A histidine on an exposed strand marks this site on the carbon-monoxide dehydrogenase medium subunit, with helices and loops lying to either side. The binder is a miniprotein of 78 residues. All structures and changes in binding described here are computed predictions, not measurements.

The target: MRSFLPDYAIQAPGTLAEALGILAAEPGAWTPIAGGTDLMVLFNAGRLPGRRLLDISRIYELRGIEDDPSRLSLGSLITYSELLEQRAVHQFFPNLVKSARATGALAIQNRGTLGGNIVNASPAADTPPSLLAYGAEVQLVSVRGSRWVPYDAFHLDYKKMDLAPDELVARIRLPKPQGLGFHFYRKVGTRQAQAISKVCLAAYARIEDRVVTELRVGLGSVAPVPLRARRAEAAVAGHPLEALPIEEARRAVLEDISPIDDIRASAHYRRVVTGNVLAQMLTELGQSRFTPGHP

The starting binder: MKYTVDIYVQRDGNRLSASFPIRDEKGNETFLHGNYEIKSEKDLKKFLNFIYDVAEQYLPDDKEKQKYILDKVFDIIR

Modelled complex:
């Protein structure tokens, strides 16, 4: 039997340096993939990403976890199942736990990688809102060295990334929340579990002396890219829990998003739901009683 | 309103953290955490006050769950 891929070329370098050399020699010619199991699934579905494939699954430098007191650093080949096994993820990044569990069936969780999710760049992906809420940074590597990019600056437009043709995503790092924090995650979809989002909102707020000193809101399914709700964030930051400007923030978030009509929902529906979920999040945040010690 | 509350605690040297998944009756879930490096009695007080505030606000009538939470926290302090 002829190969399923008679016109396909596959290279499987054992080291990062080899992979980067291949990308540098022929920029844009090679599409990274995360191993043979994913290749066979995509091939059988007729969804191979290109004809020249770079199998990065054997590259040790793209795996592993570094758990420091101030941050968690994850290799781009970490699977969702591996991510869910990490105590530090459960302890510090519960929105990431919820988004990892929402990403699909257990078999997909066992094979899907964090790096693959990021570079696939689906506007409806469930993990990017959590990464945005947590101030994630992405390490991009090439033969020229490495650079860290804030994740909120990584997606430039629909399926366009700040990722050069000779670069790989090597690591994702998350600063550990310090002090008192509030986390909120909500995915709005069909009634069935693990449905693709109509709207996804992930939020993180830092509270000091009953004041919201920082708010990060990551949104999915409401623009061509996952995005931060910067106007809504600015409306809330600096306010006391007792006086959060919920209606101002609801109005502001409508200026942050650019939803479209599709088979899952109308743009109007997405605007209304985004505003309502933001208001729900702020209502719950304002109901939190973080009282400093009493005499 | 009635809440389902659980807790995850961790100690790493002088760093104490506690994280609370909180679910309301509608199934909405929020998550609160406190993560402090304990350099003084004041820092420990901030951490413990966070624990007491969560227990008082979300479990005012559930003494058994309050005791469970406090026991888990004191286990990592010792």
């Amino acid at each position: 039997m002829r190969s399923f891929l008679p016109d396909y070329a596959i290279q499987a370098p054992g080291t990062l340096a080899e992979a980067l050399g291949i990308l540098a020699a022929e920029p844009g010619a090679w599409t990274p993939i995360a191993g043979g199991t994913d290749l066979m699934v995509l091939f059988n579905a007729g969804r191979l990403p290109g004809r020249r494939l770079l199998d990065i699954s054997r590259i040790y430098e793209l795996r592993g976890i570094e758990d420091d007191p101030s941050r968690l650093s994850l290799g781009s080949l970490i699977t969702y199942s591996e991510l869910l096994e990490q105590r530090a993820v459960h302890q510090f990044f519960p929105n990431l736990v919820k988004s990892a569990r929402a990403t699909g069936a257990l078999a997909i969780q066992n094979r899907g990688t964090l790096g693959g999710n990021i570079v696939n760049a689906s506007p409806a992906a469930d993990t990017p809102p959590s990464l945005l809420a947590y101030g994630a940074e992405v390490q991009l590597v090439s033969v020229r060295g490495s650079r860290w990019v804030p994740y909120d600056a990584f997606h430039l437009d629909y399926k366009k990334m700040d990722l050069a043709p000779d670069e790989l995503v090597a690591r994702i790092r998350l600063p550990k929340p310090q002090g008192l924090g509030f986390h909120f995650y909500r995915k709005v979809g069909t009634r069935q579990a693990q449905a693709i989002s109509k709207v996804c909102l992930a939020a993180y707020a830092r509270i000091e002396d009953r004041v919201v000193t920082e708010l990060r809101v990551g949104l999915g399914s409401v623009a061509p890219v996952p995005l931060r709700a910067r106007r809504a964030e600015a409306a809330v930051a600096g306010h006391p829990l007792e006086a959060l400007p919920i209606e101002e923030a609801r109005r502001a978030v409508l200026e942050d998003i650019s939803p479209i009509d599709d088979i899952r929902a109308s743009a109007h529906y997405r605007r209304v739901v985004t505003g309502n979920v933001l208001a729900q999040m702020l209502t719950e945040l304002g109901q939190s009683r973080f009282t400093p010690g009493h005499p | 309103m009635k809440y389902t509350v659980d807790i995850y605690v961790q100690r790493d040297g002088n760093r104490l953290s506690a994280s609370f998944p909180i679910r309301d009756e509608k199934g909405n879930e929020t998550f609160l955490h406190g993560n402090y490096e304990i350099k003084s009695e004041k820092d420990l007080k901030k951490f413990l006050n966070f624990i007491y505030d969560v227990a008082e606000q979300y479990l005012p009538d559930d003494k058994e769950k309050q005791k469970y939470i406090l026991d888990k926290v004191f286990d990592i302090i010792r």

The binder's third strand pairs with the target's backbone at Gly179, Gly181 and that histidine, His183. Its second strand meets target Gln91 and Phe92, and its first helix lies against target Leu180, Arg289 and Phe290. Each candidate is made from the baseline, the best design so far, and every edit is on the binder.

Would serine in place of His33 give me a better binder than I have now? Yes, a far better one, by prediction. The histidine rests against target Pro177, Gly181, His183 and Tyr204. Serine gives up that packing but keeps the backbone pairing with Gly181 and the hydrogen bond to His183, while binder Glu56 gains a salt bridge to target Arg289. A small side chain may let the strands settle together more easily. This candidate becomes the baseline.

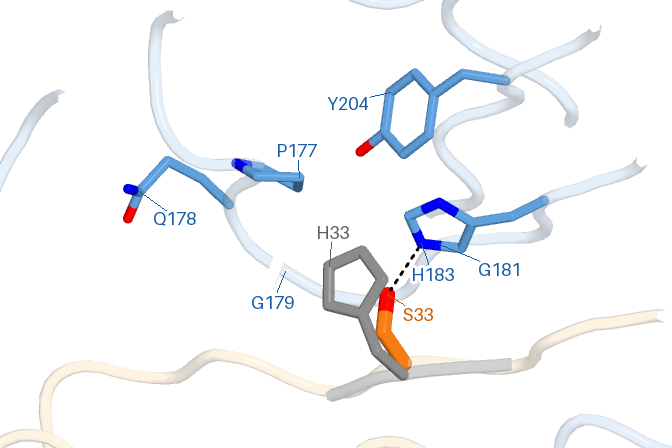
Serine (orange) in place of His33 (gray), with target residues including Pro177, Gly181, His183 and Tyr204 in blue. Throughout, dashed lines are the polar contacts of just the one model drawn; the text counts only contacts that most of the models share.

Would methionine in place of Asn35 make binding worse or better? Worse, the prediction says. On the third strand, methionine still touches target Phe92 and pairs with Gly179, but loses asparagine's contact with Pro177 and the hydrogen bond to its backbone. A long nonpolar side chain may sit poorly beside this loop's polar backbone. Asparagine stays.

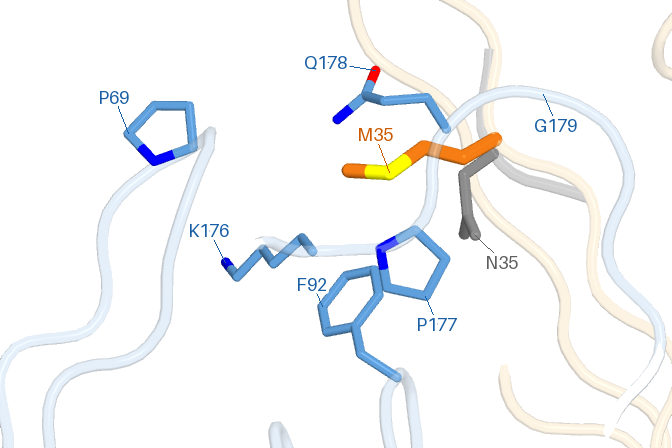
Methionine in place of Asn35, near target Phe92, Pro177 and Gly179.

Does glutamine in place of Ser33 make this a better binder? No, it is predicted to be far worse. Serine hydrogen-bonds to target Gly181 and His183, whereas the glutamine candidate cannot be placed reliably on the target, so its contacts are unknown. Crowding by the longer side chain is a plausible guess. The edit is dropped.

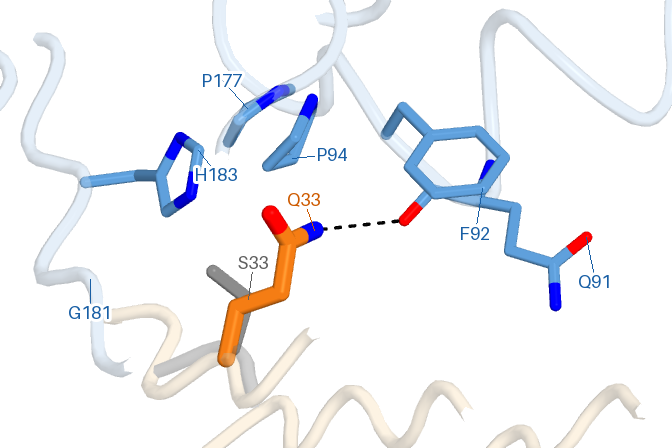
Glutamine in place of Ser33, with target Phe92, Pro177, Gly181 and His183.

Would leucine in place of Tyr8 give me a better binder? Yes, the computed gain is large. In the first strand, tyrosine lies against target His90 and makes a backbone hydrogen bond to Gln91. Leucine keeps these and also nestles against Arg87 and Gln91, although binder Arg15 loses its hydrogen bond to target Gln178. The compact, branched side chain probably fits this helix surface better than a ring. Leucine is carried forward.

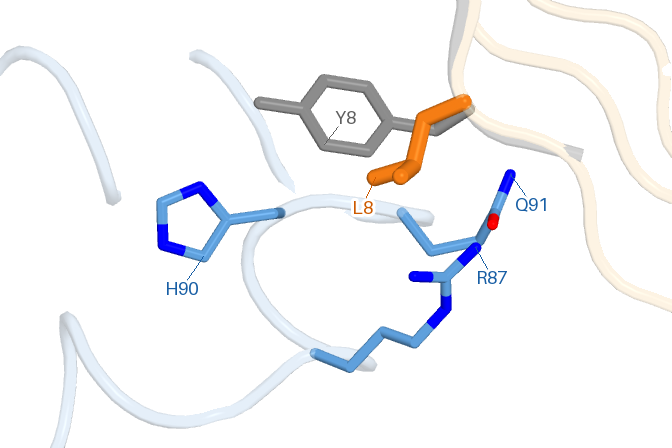
Leucine in place of Tyr8, beside target Arg87, His90 and Gln91.

Hypothetically, would isoleucine in place of Tyr58 weaken binding or strengthen it? It is expected to weaken it. On the first helix, tyrosine only grazes target Ser288, and isoleucine only grazes Arg289. However, the neighbouring binder Gln57 loses its hydrogen bonds to the backbone of target Gln287 and Arg289, suggesting that tyrosine helps position the helix. The baseline stands.

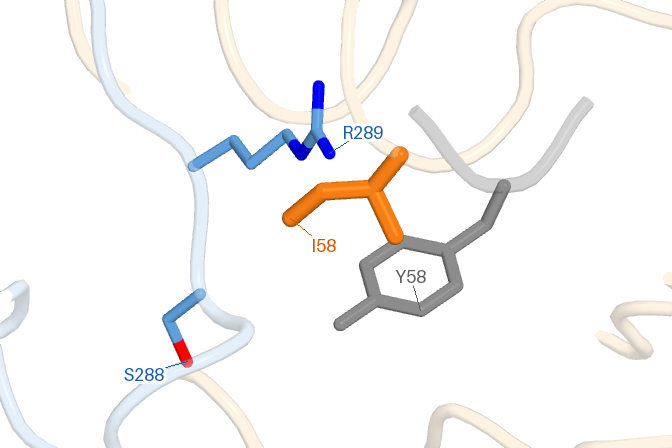
Isoleucine in place of Tyr58, near target Ser288 and Arg289.

Does asparagine in place of Ser33 improve the binder? No, modelled binding is much worse. Asparagine keeps serine's hydrogen bonds, adds another to the backbone of target Gly181 and presses against His183, while binder Asn35 loses its packing with target Pro177. The added contacts do not explain the decline, though the results for histidine and glutamine also suggest limited room here. Serine stays.

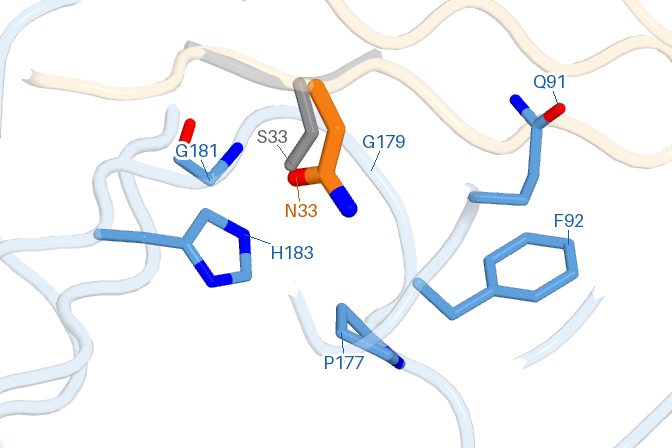
Asparagine in place of Ser33, with target Pro177, Gly181 and His183.

Would ordering isoleucine in place of Phe50 get me a better binder? No, a predicted equivalent. From the first helix, phenylalanine reaches target Leu180 and Phe290, whereas isoleucine reaches only Leu180. Elsewhere, binder Arg15 regains its hydrogen bond to target Gln178 and leaves Pro69. A hydrophobic side chain may be enough at position 50, but the baseline keeps phenylalanine.

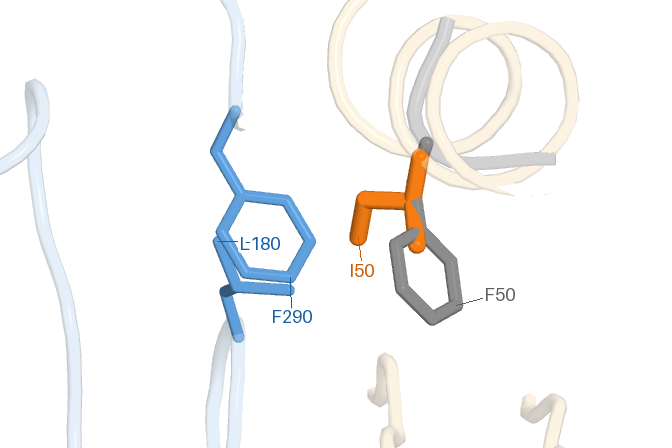
Isoleucine in place of Phe50, with target Leu180 and Phe290.

Would threonine in place of Ser33 make binding worse or better? Neither, as modelled. Threonine preserves the pairing with target Gly181 and the hydrogen bond to His183, and adds some packing against that histidine. It is serine with an extra methyl group, which the site appears to accommodate without reward. The baseline is unchanged.

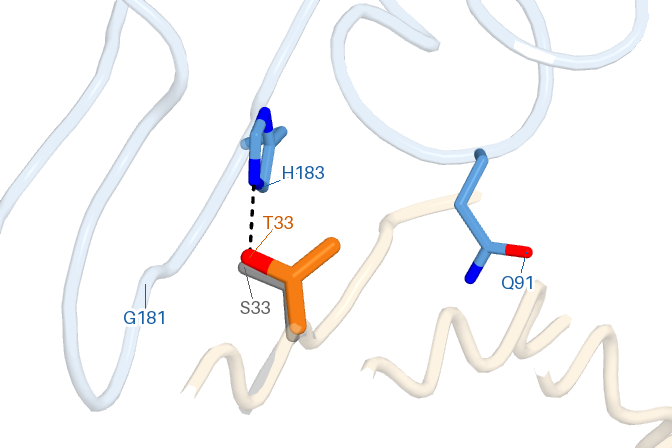
Threonine in place of Ser33, near target Gln91, Gly181 and His183.

Does tyrosine in place of Phe31 make a better binder? No, predicted binding is about the same. Either ring on the third strand lies against target Pro94 and His183, with the backbone paired to His183, though tyrosine loses the contact with Lys98. Its hydroxyl gains no hydrogen bond to the target, so the shared ring probably does the work. Phenylalanine remains.

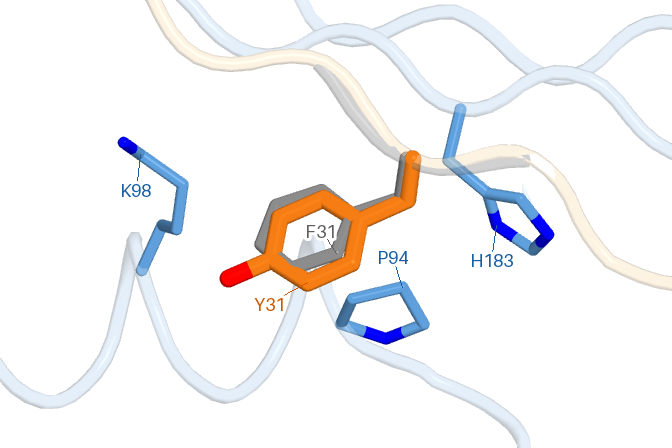
Tyrosine in place of Phe31, with target Pro94, Lys98 and His183.

Would aspartate in place of Asn28, together with serine in place of Asn35, give me a better binder? No, the two designs are computed to be comparable. Both edits lie on the third strand. Binder Asn28 only brushes target Arg186 and Gln280, while aspartate settles against the positively charged Arg186. Serine keeps the pairing with target Gly179 but loses Phe92 and Pro177. A gain may offset a loss, or neither edit may matter much. Neither is kept.

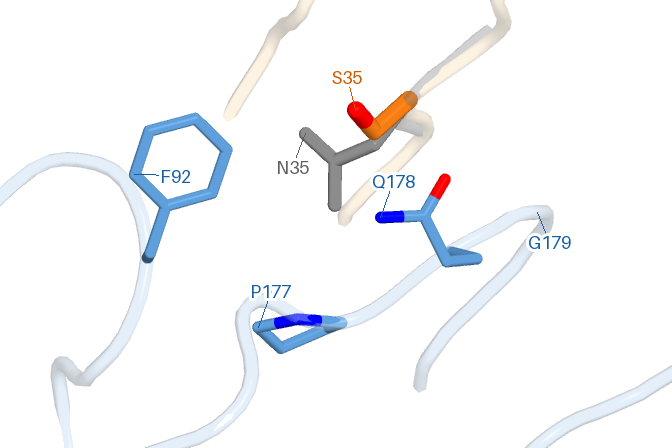
Serine in place of Asn35, near target Phe92, Pro177 and Gly179.

Would glutamate in place of Phe31, with leucine in place of Gly34, make binding worse or better? Worse, by prediction. Glutamate retains the contact with target Pro94 and the backbone pairing with His183, but loses the ring's packing against Lys98 and His183. Further along the third strand, glycine scarcely meets target Gly179, while leucine reaches Leu180. Trading a ring for a charge may be costly, but the leucine could also be responsible. Both edits are dropped.

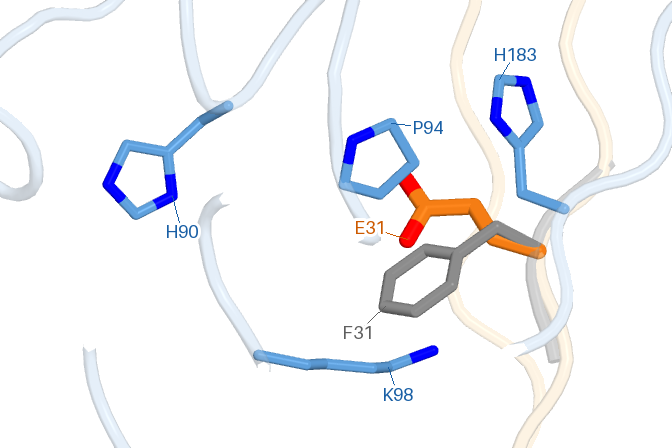
Glutamate in place of Phe31, beside target Pro94, Lys98 and His183.

Do tryptophan in place of Arg15 and leucine in place of Ser19 make this a better binder? Yes, they are predicted to. On the second strand, tryptophan keeps arginine's contact with target Pro69 and extends to Gln178. Serine only skims target His90, Gln91 and Pro94, whereas leucine sits against Pro94. Nonpolar surface plausibly suits these prolines, though neither edit can be credited alone. Both enter the baseline.

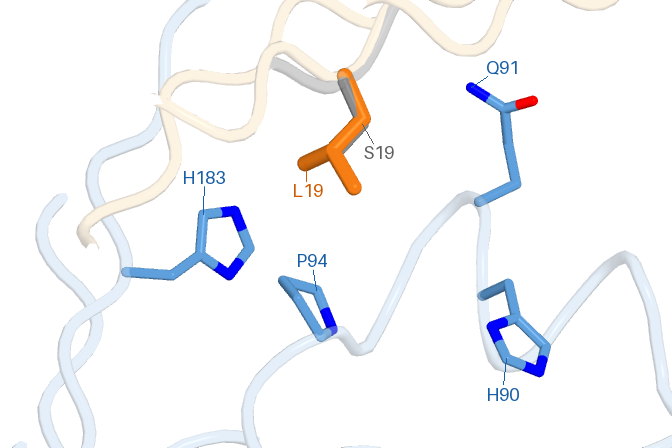
Leucine in place of Ser19, with target His90, Gln91, Pro94 and His183.

Would tyrosine in place of Leu19 give me a better binder than the baseline? No, it is expected to be far worse. Tyrosine keeps the contact with target Pro94 and adds Gln91, but binder Leu8 loses its packing against target His90 and Gln91, along with its backbone hydrogen bond to Gln91. The larger ring seems to displace the neighbouring strand from the target's helix. Leucine stays.

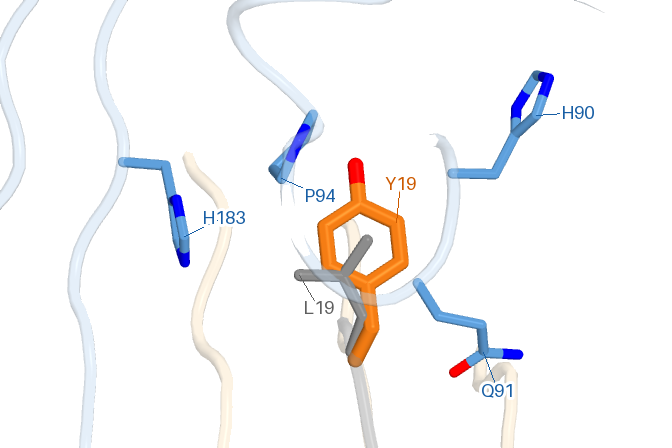
Tyrosine in place of Leu19, near target His90, Gln91 and Pro94.

Hypothetically, would aspartate in place of Glu56 make binding worse or better? Neither, according to the computation. In the current baseline this first-helix glutamate has no lasting contact with the target, and aspartate has none either. Shortening a free side chain while keeping its charge probably changes little. The edit is not kept.

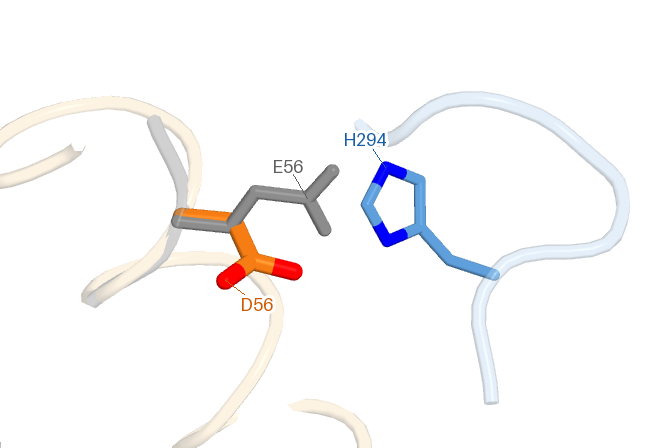
Aspartate in place of Glu56, with target His294.

The best design overall carries leucine in place of Tyr8, tryptophan in place of Arg15, leucine in place of Ser19 and serine in place of His33. It is predicted to bind far better than the starting binder, and its interface is modelled with confidence.

Its sequence: MKYTVDILVQRDGNWLSALFPIRDEKGNETFLSGNYEIKSEKDLKKFLNFIYDVAEQYLPDDKEKQKYILDKVFDIIR

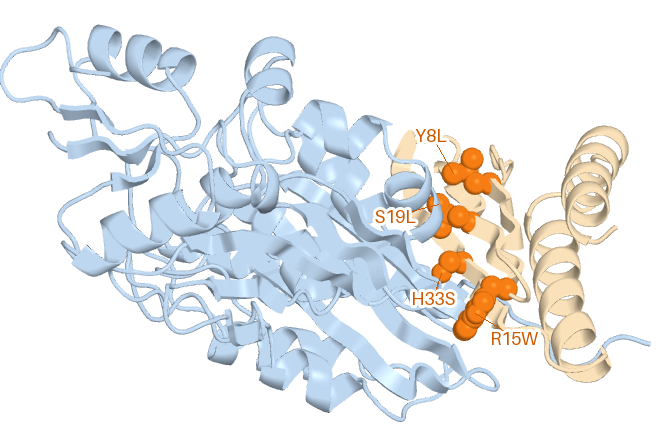
The whole final complex, with the target in pale blue, the binder in pale orange and the side chains that differ from the start as orange spheres.

What does this target want from a binder? The predictions favor a strand whose positions 31, 33 and 35 pair with target His183, Gly181 and Gly179. They favor an aromatic ring at 31 and a small hydroxyl side chain, serine or threonine, at 33. At 35, asparagine fares better than methionine.

Around that strand, they favor leucine at binder position 8 against target His90 and Gln91, and tryptophan at 15 together with leucine at 19 against target Pro69 and Pro94. On the binder's helix, phenylalanine or isoleucine at 50 covers target Leu180, and tyrosine is preferred to isoleucine at 58, perhaps because it supports the hydrogen bonds of binder Gln57.

The predictions argue against combining glutamate at 31 with leucine at 34, and most strongly against histidine, asparagine or glutamine at 33 and tyrosine at 8 or 19. At those last three positions, a side chain that fits appears to matter more than one that offers extra surface.